# Design review: a minibinder against a SWIM-type domain protein

The target was a SWIM-type domain-containing protein from Morganellaceae.

Target sequence: MRVMKVYCPVCGEQATIRKIQMEGVDNIPHIYCSCNDFECGHTYMLTLTFSHTIQPSNLKSASNQPILPL

Starting binder: SDYSDEEAKYIIVRALLIQGLRANGYSVDLITEDIIKNAMEEDIDLRPGPDSSIAKPFAFKDKDGNIIALVFVNAILEKDLN

A model of the two together, with the target as the first chain:
Amino acid sequence: MRVMKVYCPVCGEQATIRKIQMEGVDNIPHIYCSCNDFECGHTYMLTLTFSHTIQPSNLKSASNQPILPL
Amino acid sequence: SDYSDEEAKYIIVRALLIQGLRANGYSVDLITEDIIKNAMEEDIDLRPGPDSSIAKPFAFKDKDGNIIALVFVNAILEKDLN
């Protein structure tokens, strides 16, 4: 499993996710983060939303798994 | 008091799949554990701020590693808590 990374918008160092809250029927993550640089100490909340999909090429014809219609 | 890295990634990956399917009018039942497991192997770097979009698309892959969707995500800074 690859570790997901979140970065501080003030100093650019990595931050730690402290809390995730799912809001509304649209299942939008509200992510509370704190900077790992103790001298920075920035805490913040961000949201993650789906933007759009680019369709892959016709690779589904070579796979047993159906392609998600995103 | 904090989420493990795996727990946080799982919650986020599943939420993005659900959002994407709903945005396109499809059932969330199309999400399989194999799709989630493969998505857990992706590099996801969240850089909130004025340039807060994920710079490269986030790929969902099947069990054989074939890309089945490329998804663009917005990481929007909503609130400074300091």

All structures and binding effects described here were predicted by computation, not measured in experiments.

## Lys9Thr

Lys9Thr, in the binder's first helix, was predicted to impair binding relative to the starting design. Lysine had lain against target Met4 and hydrogen-bonded to the backbone of target Arg2. Threonine still touched Met4 but bonded to its backbone instead, suggesting that lysine's longer reach mattered.

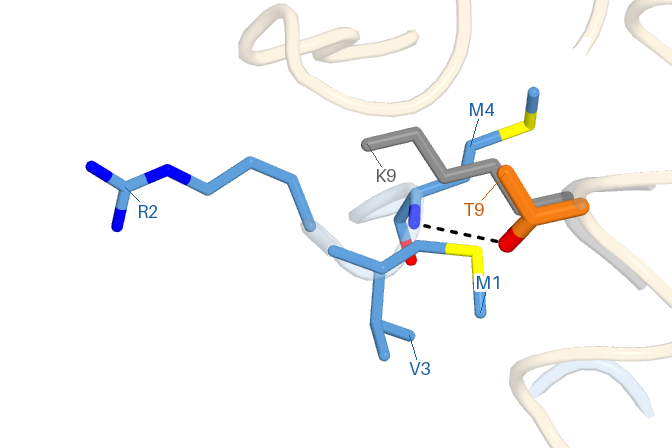
Lys9Thr beside target Met1 to Met4, with the old side chain in gray, the new one in orange and target residues in blue. Dashes in these pictures mark polar contacts in a single prediction; the text counts only contacts that most of the models share.

## Ile12Phe/Asn74Gln

With Ile12Phe/Asn74Gln, predicted affinity was far lower than at the start. Binder Ile12 had nestled among target Met4, Ile20, Ile31 and Leu48, while Asn74, in the binder's third strand, paired backbones with target Thr49. Phenylalanine may have overfilled that hydrophobic pocket, but the complex could not be modelled reliably, and neither mutation was tested alone.

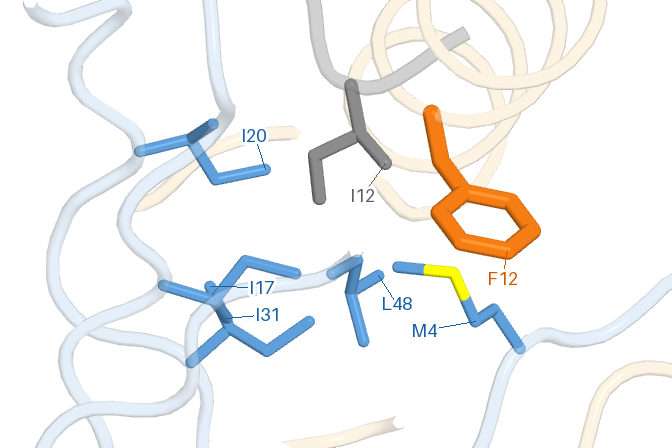
Ile12Phe among target Met4, Ile17, Ile20, Ile31 and Leu48.

## Lys9Val/Glu78Val

Lys9Val/Glu78Val came out far behind the start in the prediction, with no dependable binding geometry. Valine's side chain cannot form the hydrogen bonds that binder Lys9 and Glu78 had made to the target's Arg2 backbone and Thr47, respectively. Either loss could have contributed.

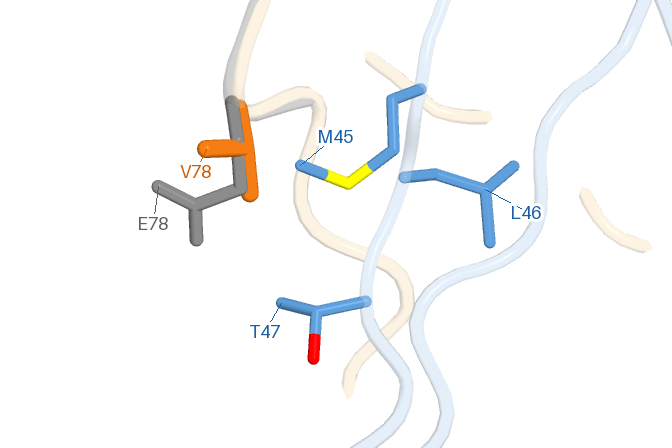
Glu78Val beside target Met45, Leu46 and Thr47.

## Lys9Trp/Pro48Met/Ile68Met

The combination Lys9Trp/Pro48Met/Ile68Met was predicted to be strongly deleterious. It altered separate parts of the interface: binder Lys9 near the target's N-terminus, Pro48 against target Pro9, Tyr44 and Leu46, and Ile68 against target Ile67 and Leu68. The binder's placement became too uncertain to reveal which change was responsible.

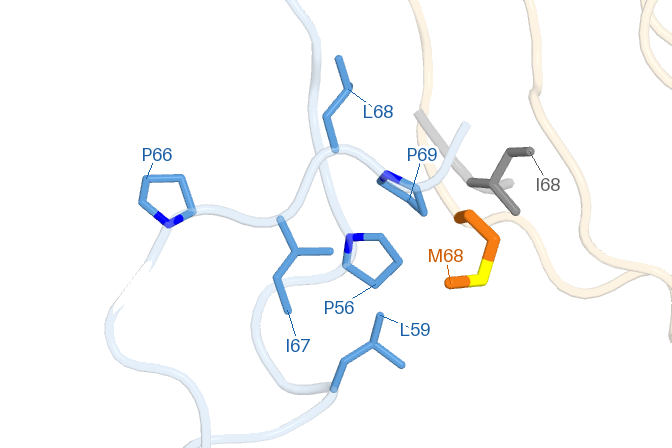
Ile68Met near target Pro56, Leu59 and Pro66 to Pro69.

## Ala75Phe

Ala75Phe scored far below the start in predicted binding. This alanine in the binder's third strand had only grazed target Thr47 and Leu48. No trustworthy complex emerged, but a plausible reading is that the site had no room for a ring, despite its light contacts.

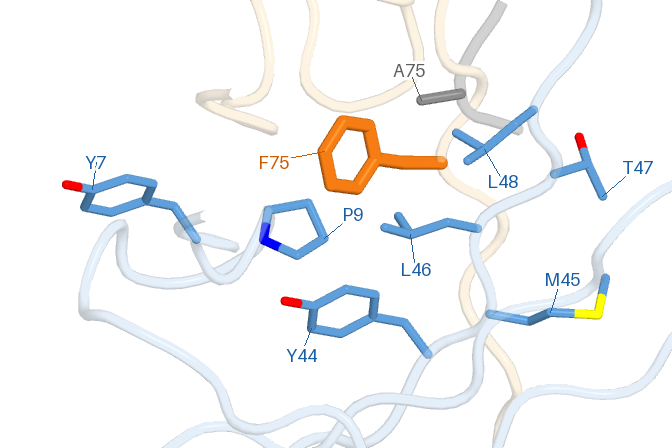
Ala75Phe with target Tyr7, Pro9 and Tyr44 to Leu48.

## Leu77Tyr

Leu77Tyr was predicted to be neutral and was not kept. Tyrosine preserved leucine's packing against target Pro9 and Tyr44 and added a hydrogen bond to target His42. This strand position apparently had room for a ring, although the extra bond brought no evident advantage.

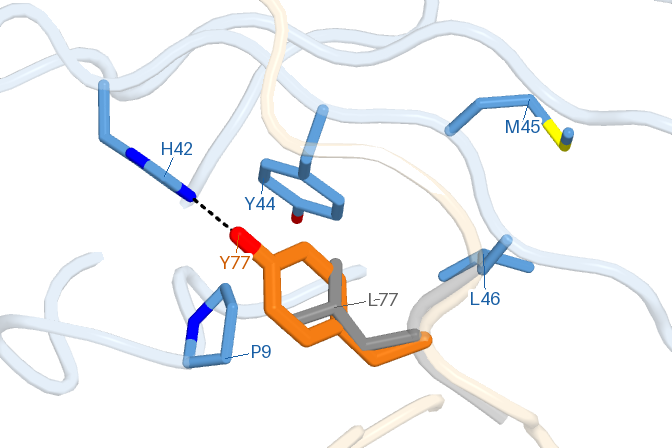
Leu77Tyr beside target Pro9, His42 and Tyr44.

## Pro48Phe

Predicted affinity was lower with Pro48Phe. In this binder loop, phenylalanine still met target Pro9 and Leu46 but lost Tyr44. Farther away, binder Gln19 lost its bond to the target's Leu48 backbone, and binder Leu21 left target Pro69 and Leu70. The compact, rigid proline may have helped seat the binder as a whole.

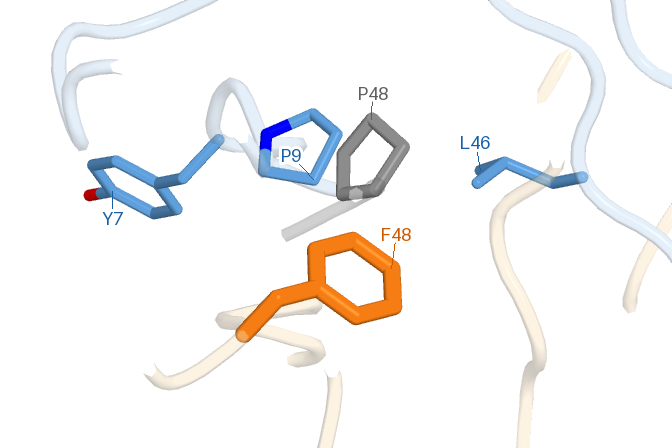
Pro48Phe near target Tyr7, Pro9 and Leu46, with the old binder superimposed on the new pose.

## Ile35Ala

Ile35Ala, in the binder's second helix, came out behind the start in the prediction. Isoleucine had rested on target Leu68, whereas alanine made no lasting contact. Trimming the side chain probably removed useful hydrophobic support for the target's C-terminal tail.

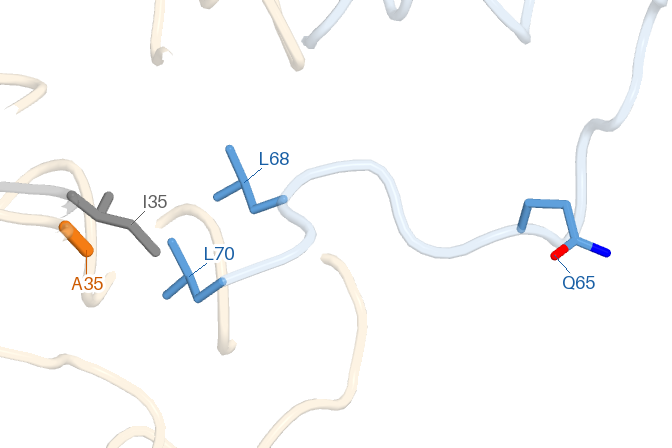
Ile35Ala with target Gln65, Leu68 and Leu70.

## Ser53Glu

Ser53Glu was predicted to improve binding, and this design became the current lead. Neither residue at this binder loop position engaged the target consistently. Binder Ile67 gained a contact with target Pro56, but the contacts offered no direct explanation for the improvement.

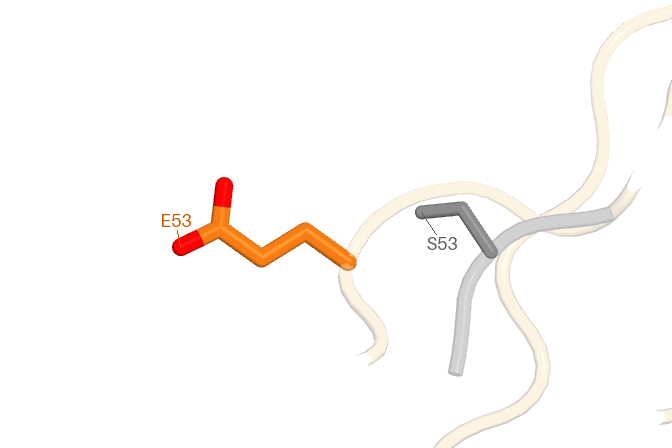
Ser53Glu, with the old binder superimposed on the new pose and no target residue near enough to draw.

## Ser52Gly/Val71Asp/Val73Phe

Adding Ser52Gly/Val71Asp/Val73Phe gave higher predicted affinity, and all three mutations were carried forward. In the binder's third strand, Asp71 kept valine's contact with target Phe50 and hydrogen-bonded to target Thr53, which valine had simply leaned on. Binder Phe73 lay against target Thr49 and Phe50, where valine had met Leu48. Binder position 52 stayed out of steady contact. The new polar bond and aromatic packing were both plausible contributors, but their effects could not be separated.

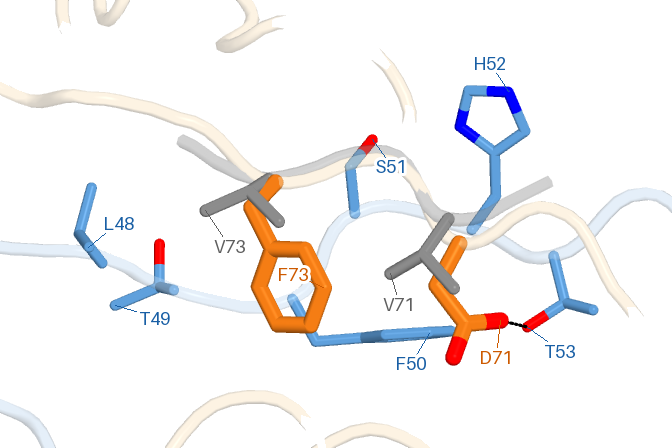
Val71Asp/Val73Phe along target Leu48 to Thr53.

## Leu30Phe

Leu30Phe left predicted affinity about level with the current lead and was not retained. This binder loop residue exchanged contact with target Leu70 for Leu68 and Pro69, apparently an even trade of hydrophobic surface along the tail.

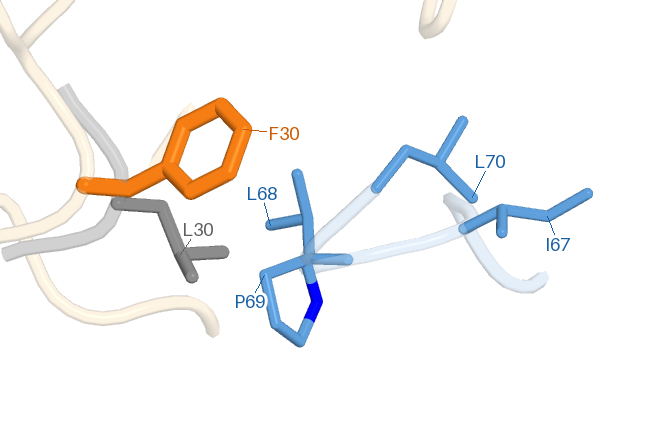
Leu30Phe beside target Ile67 to Leu70.

## Glu41Gln/Ile44Val/Ile68Glu

Glu41Gln/Ile44Val/Ile68Glu was predicted to impair binding severely, and the binder shifted on the target. Its Gln41 kept a hydrogen bond to the backbone of target Met1. Its Val44 still touched target Met4 but lost backbone pairing with Lys5, and its Glu68 met target Ile54 instead of Leu59 and Leu68. A charge at a hydrophobic site and weakened strand pairing were both possible causes.

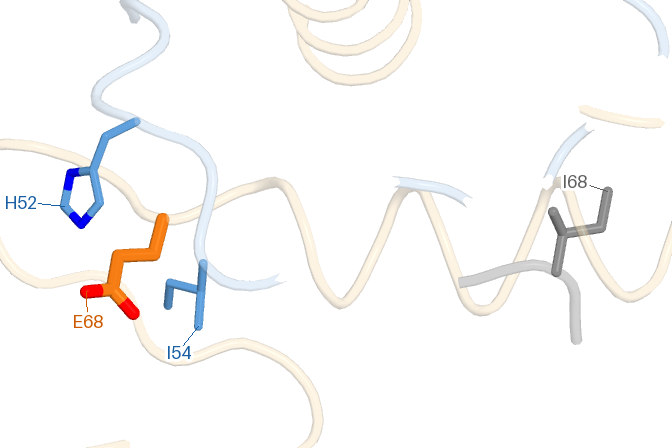
Ile68Glu near target His52 and Ile54, with the old binder superimposed on the new pose.

## Ala8Met/Ile76Lys

Ala8Met/Ile76Lys came out ahead in the prediction and became the current lead. In the binder's first helix, alanine had only brushed target Met4 and Ile20, while methionine packed against Ile17 and Ile20. Binder Lys76 preserved the backbone pairing with target Thr47. Better coverage of the hydrophobic patch may have helped, although binder Tyr3 and Ile11 lost interactions with target Ile20, and a contribution from lysine could not be excluded.

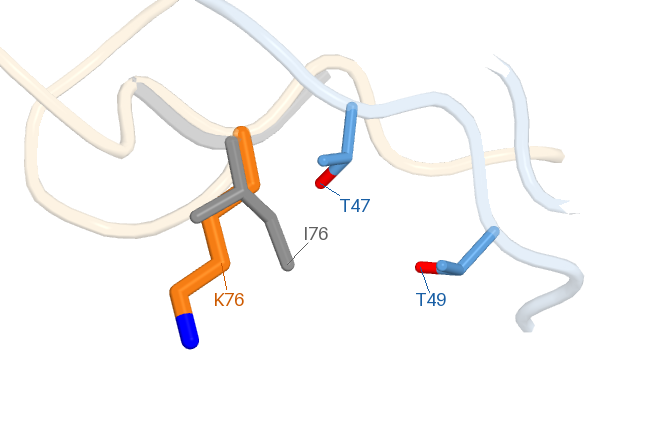
Ile76Lys beside target Thr47 and Thr49.

## Asp71Glu/Phe73Leu

In predicted binding, Asp71Glu/Phe73Leu scored below the current lead. Binder Glu71 stayed against target Phe50 but lost the hydrogen bond to Thr53, and binder Leu73 only skimmed target Thr49, Phe50 and Ser51. Charge and hydrophobic character were conserved, so side-chain length and shape seemed to matter at one or both positions.

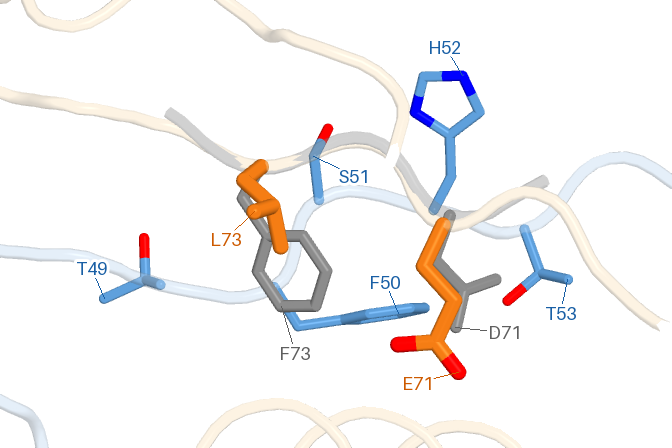
Asp71Glu/Phe73Leu along target Thr49 to Thr53.

## Ile68Met/Asp80Glu

The pair Ile68Met/Asp80Glu was predicted to be neutral, leaving the current lead in place. Binder Met68 maintained contact with target Ile67 and Leu68 and also reached Pro69. Binder Glu80 touched target His42 without aspartate's hydrogen bond. Methionine thus appeared tolerable here, hinting that the earlier design containing it had suffered from Lys9Trp or Pro48Met.

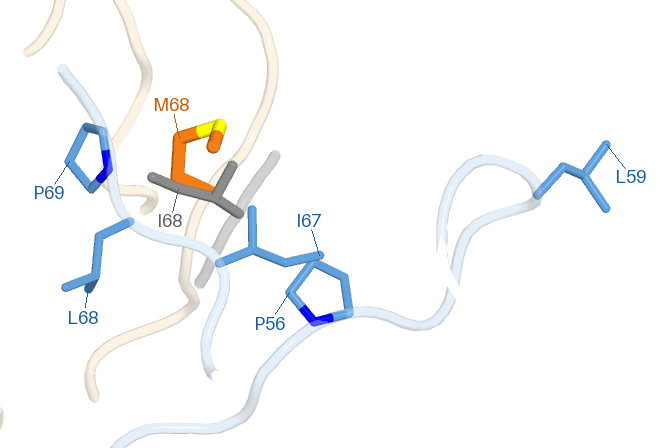
Ile68Met among target Pro56, Leu59, Ile67, Leu68 and Pro69.

## Ile68Asn/Phe73Val

Ile68Asn/Phe73Val fell far behind the current lead in the prediction. The binder moved, and neither new residue held on to the target, giving up packing against its Ile67, Leu68, Thr49 and Phe50. Since valine had occupied binder position 73 in the starting design, the polar Asn68 was a reasonable suspect, but losing the aromatic ring may also have been costly.

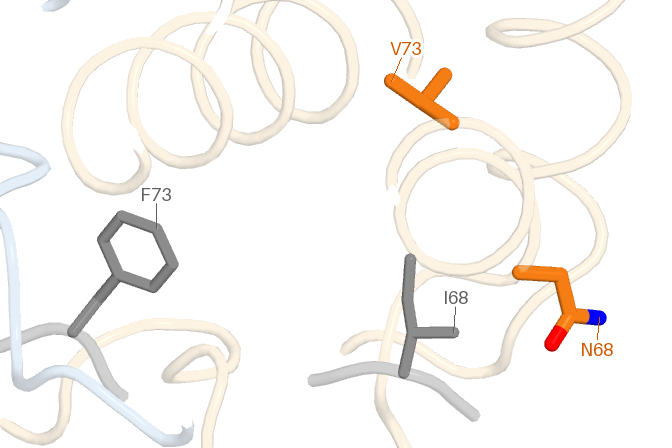
Ile68Asn/Phe73Val, with the old binder superimposed on the new pose and no target residue near enough to draw.

## The final design

The best design carried Ala8Met/Ser52Gly/Ser53Glu/Val71Asp/Val73Phe/Ile76Lys. It scored far above the start in predicted binding, and its interface was modelled with confidence.

Final binder: SDYSDEEMKYIIVRALLIQGLRANGYSVDLITEDIIKNAMEEDIDLRPGPDGEIAKPFAFKDKDGNIIALDFFNAKLEKDLN

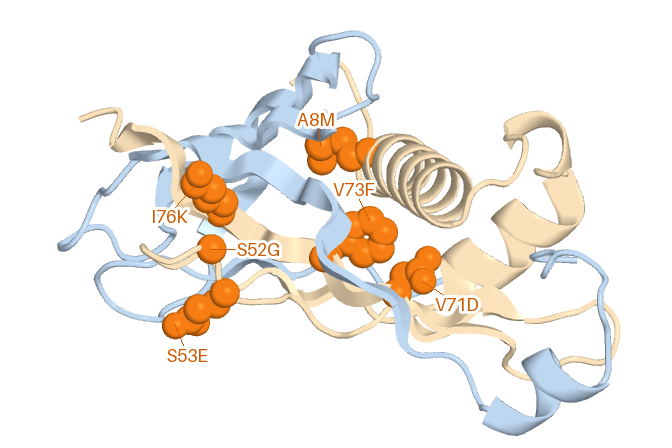
The final complex, with the target in pale blue, the binder in pale orange and side chains that differ from the start as orange spheres.

## What this target wants from a binder

The predictions favored a long binder strand, extending roughly from Leu70 to Leu81, paired through its backbone with the target between Thr43 and Ile54. Binder Ile44 and Leu46 formed a shorter pairing with target Lys5 and Tyr7. Along the long strand, the preferred combination was a short hydrogen-bonding Asp71 facing target Thr53 and an aromatic Phe73 against target Phe50. Binder position 75 did far better as alanine than as phenylalanine, whereas position 77 accepted leucine or tyrosine.

On the binder's first helix, the favored design placed hydrophobic Met8 and Ile12 on the patch around target Ile20, with the long Lys9 reaching the target's Arg2 backbone. The predictions also favored binder Pro48 against target Pro9, Tyr44 and Leu46, and sizeable hydrophobic residues at binder positions 35 and 68 against the target's tail. Binder Glu53 was preferred for reasons the contacts did not reveal.

The changes to avoid in the binder, on the evidence of single mutations, were threonine at 9, alanine at 35 and phenylalanine at 48 or 75. Polar or charged residues at 68 and phenylalanine at 12 also looked unfavorable, although they were modelled only alongside other mutations.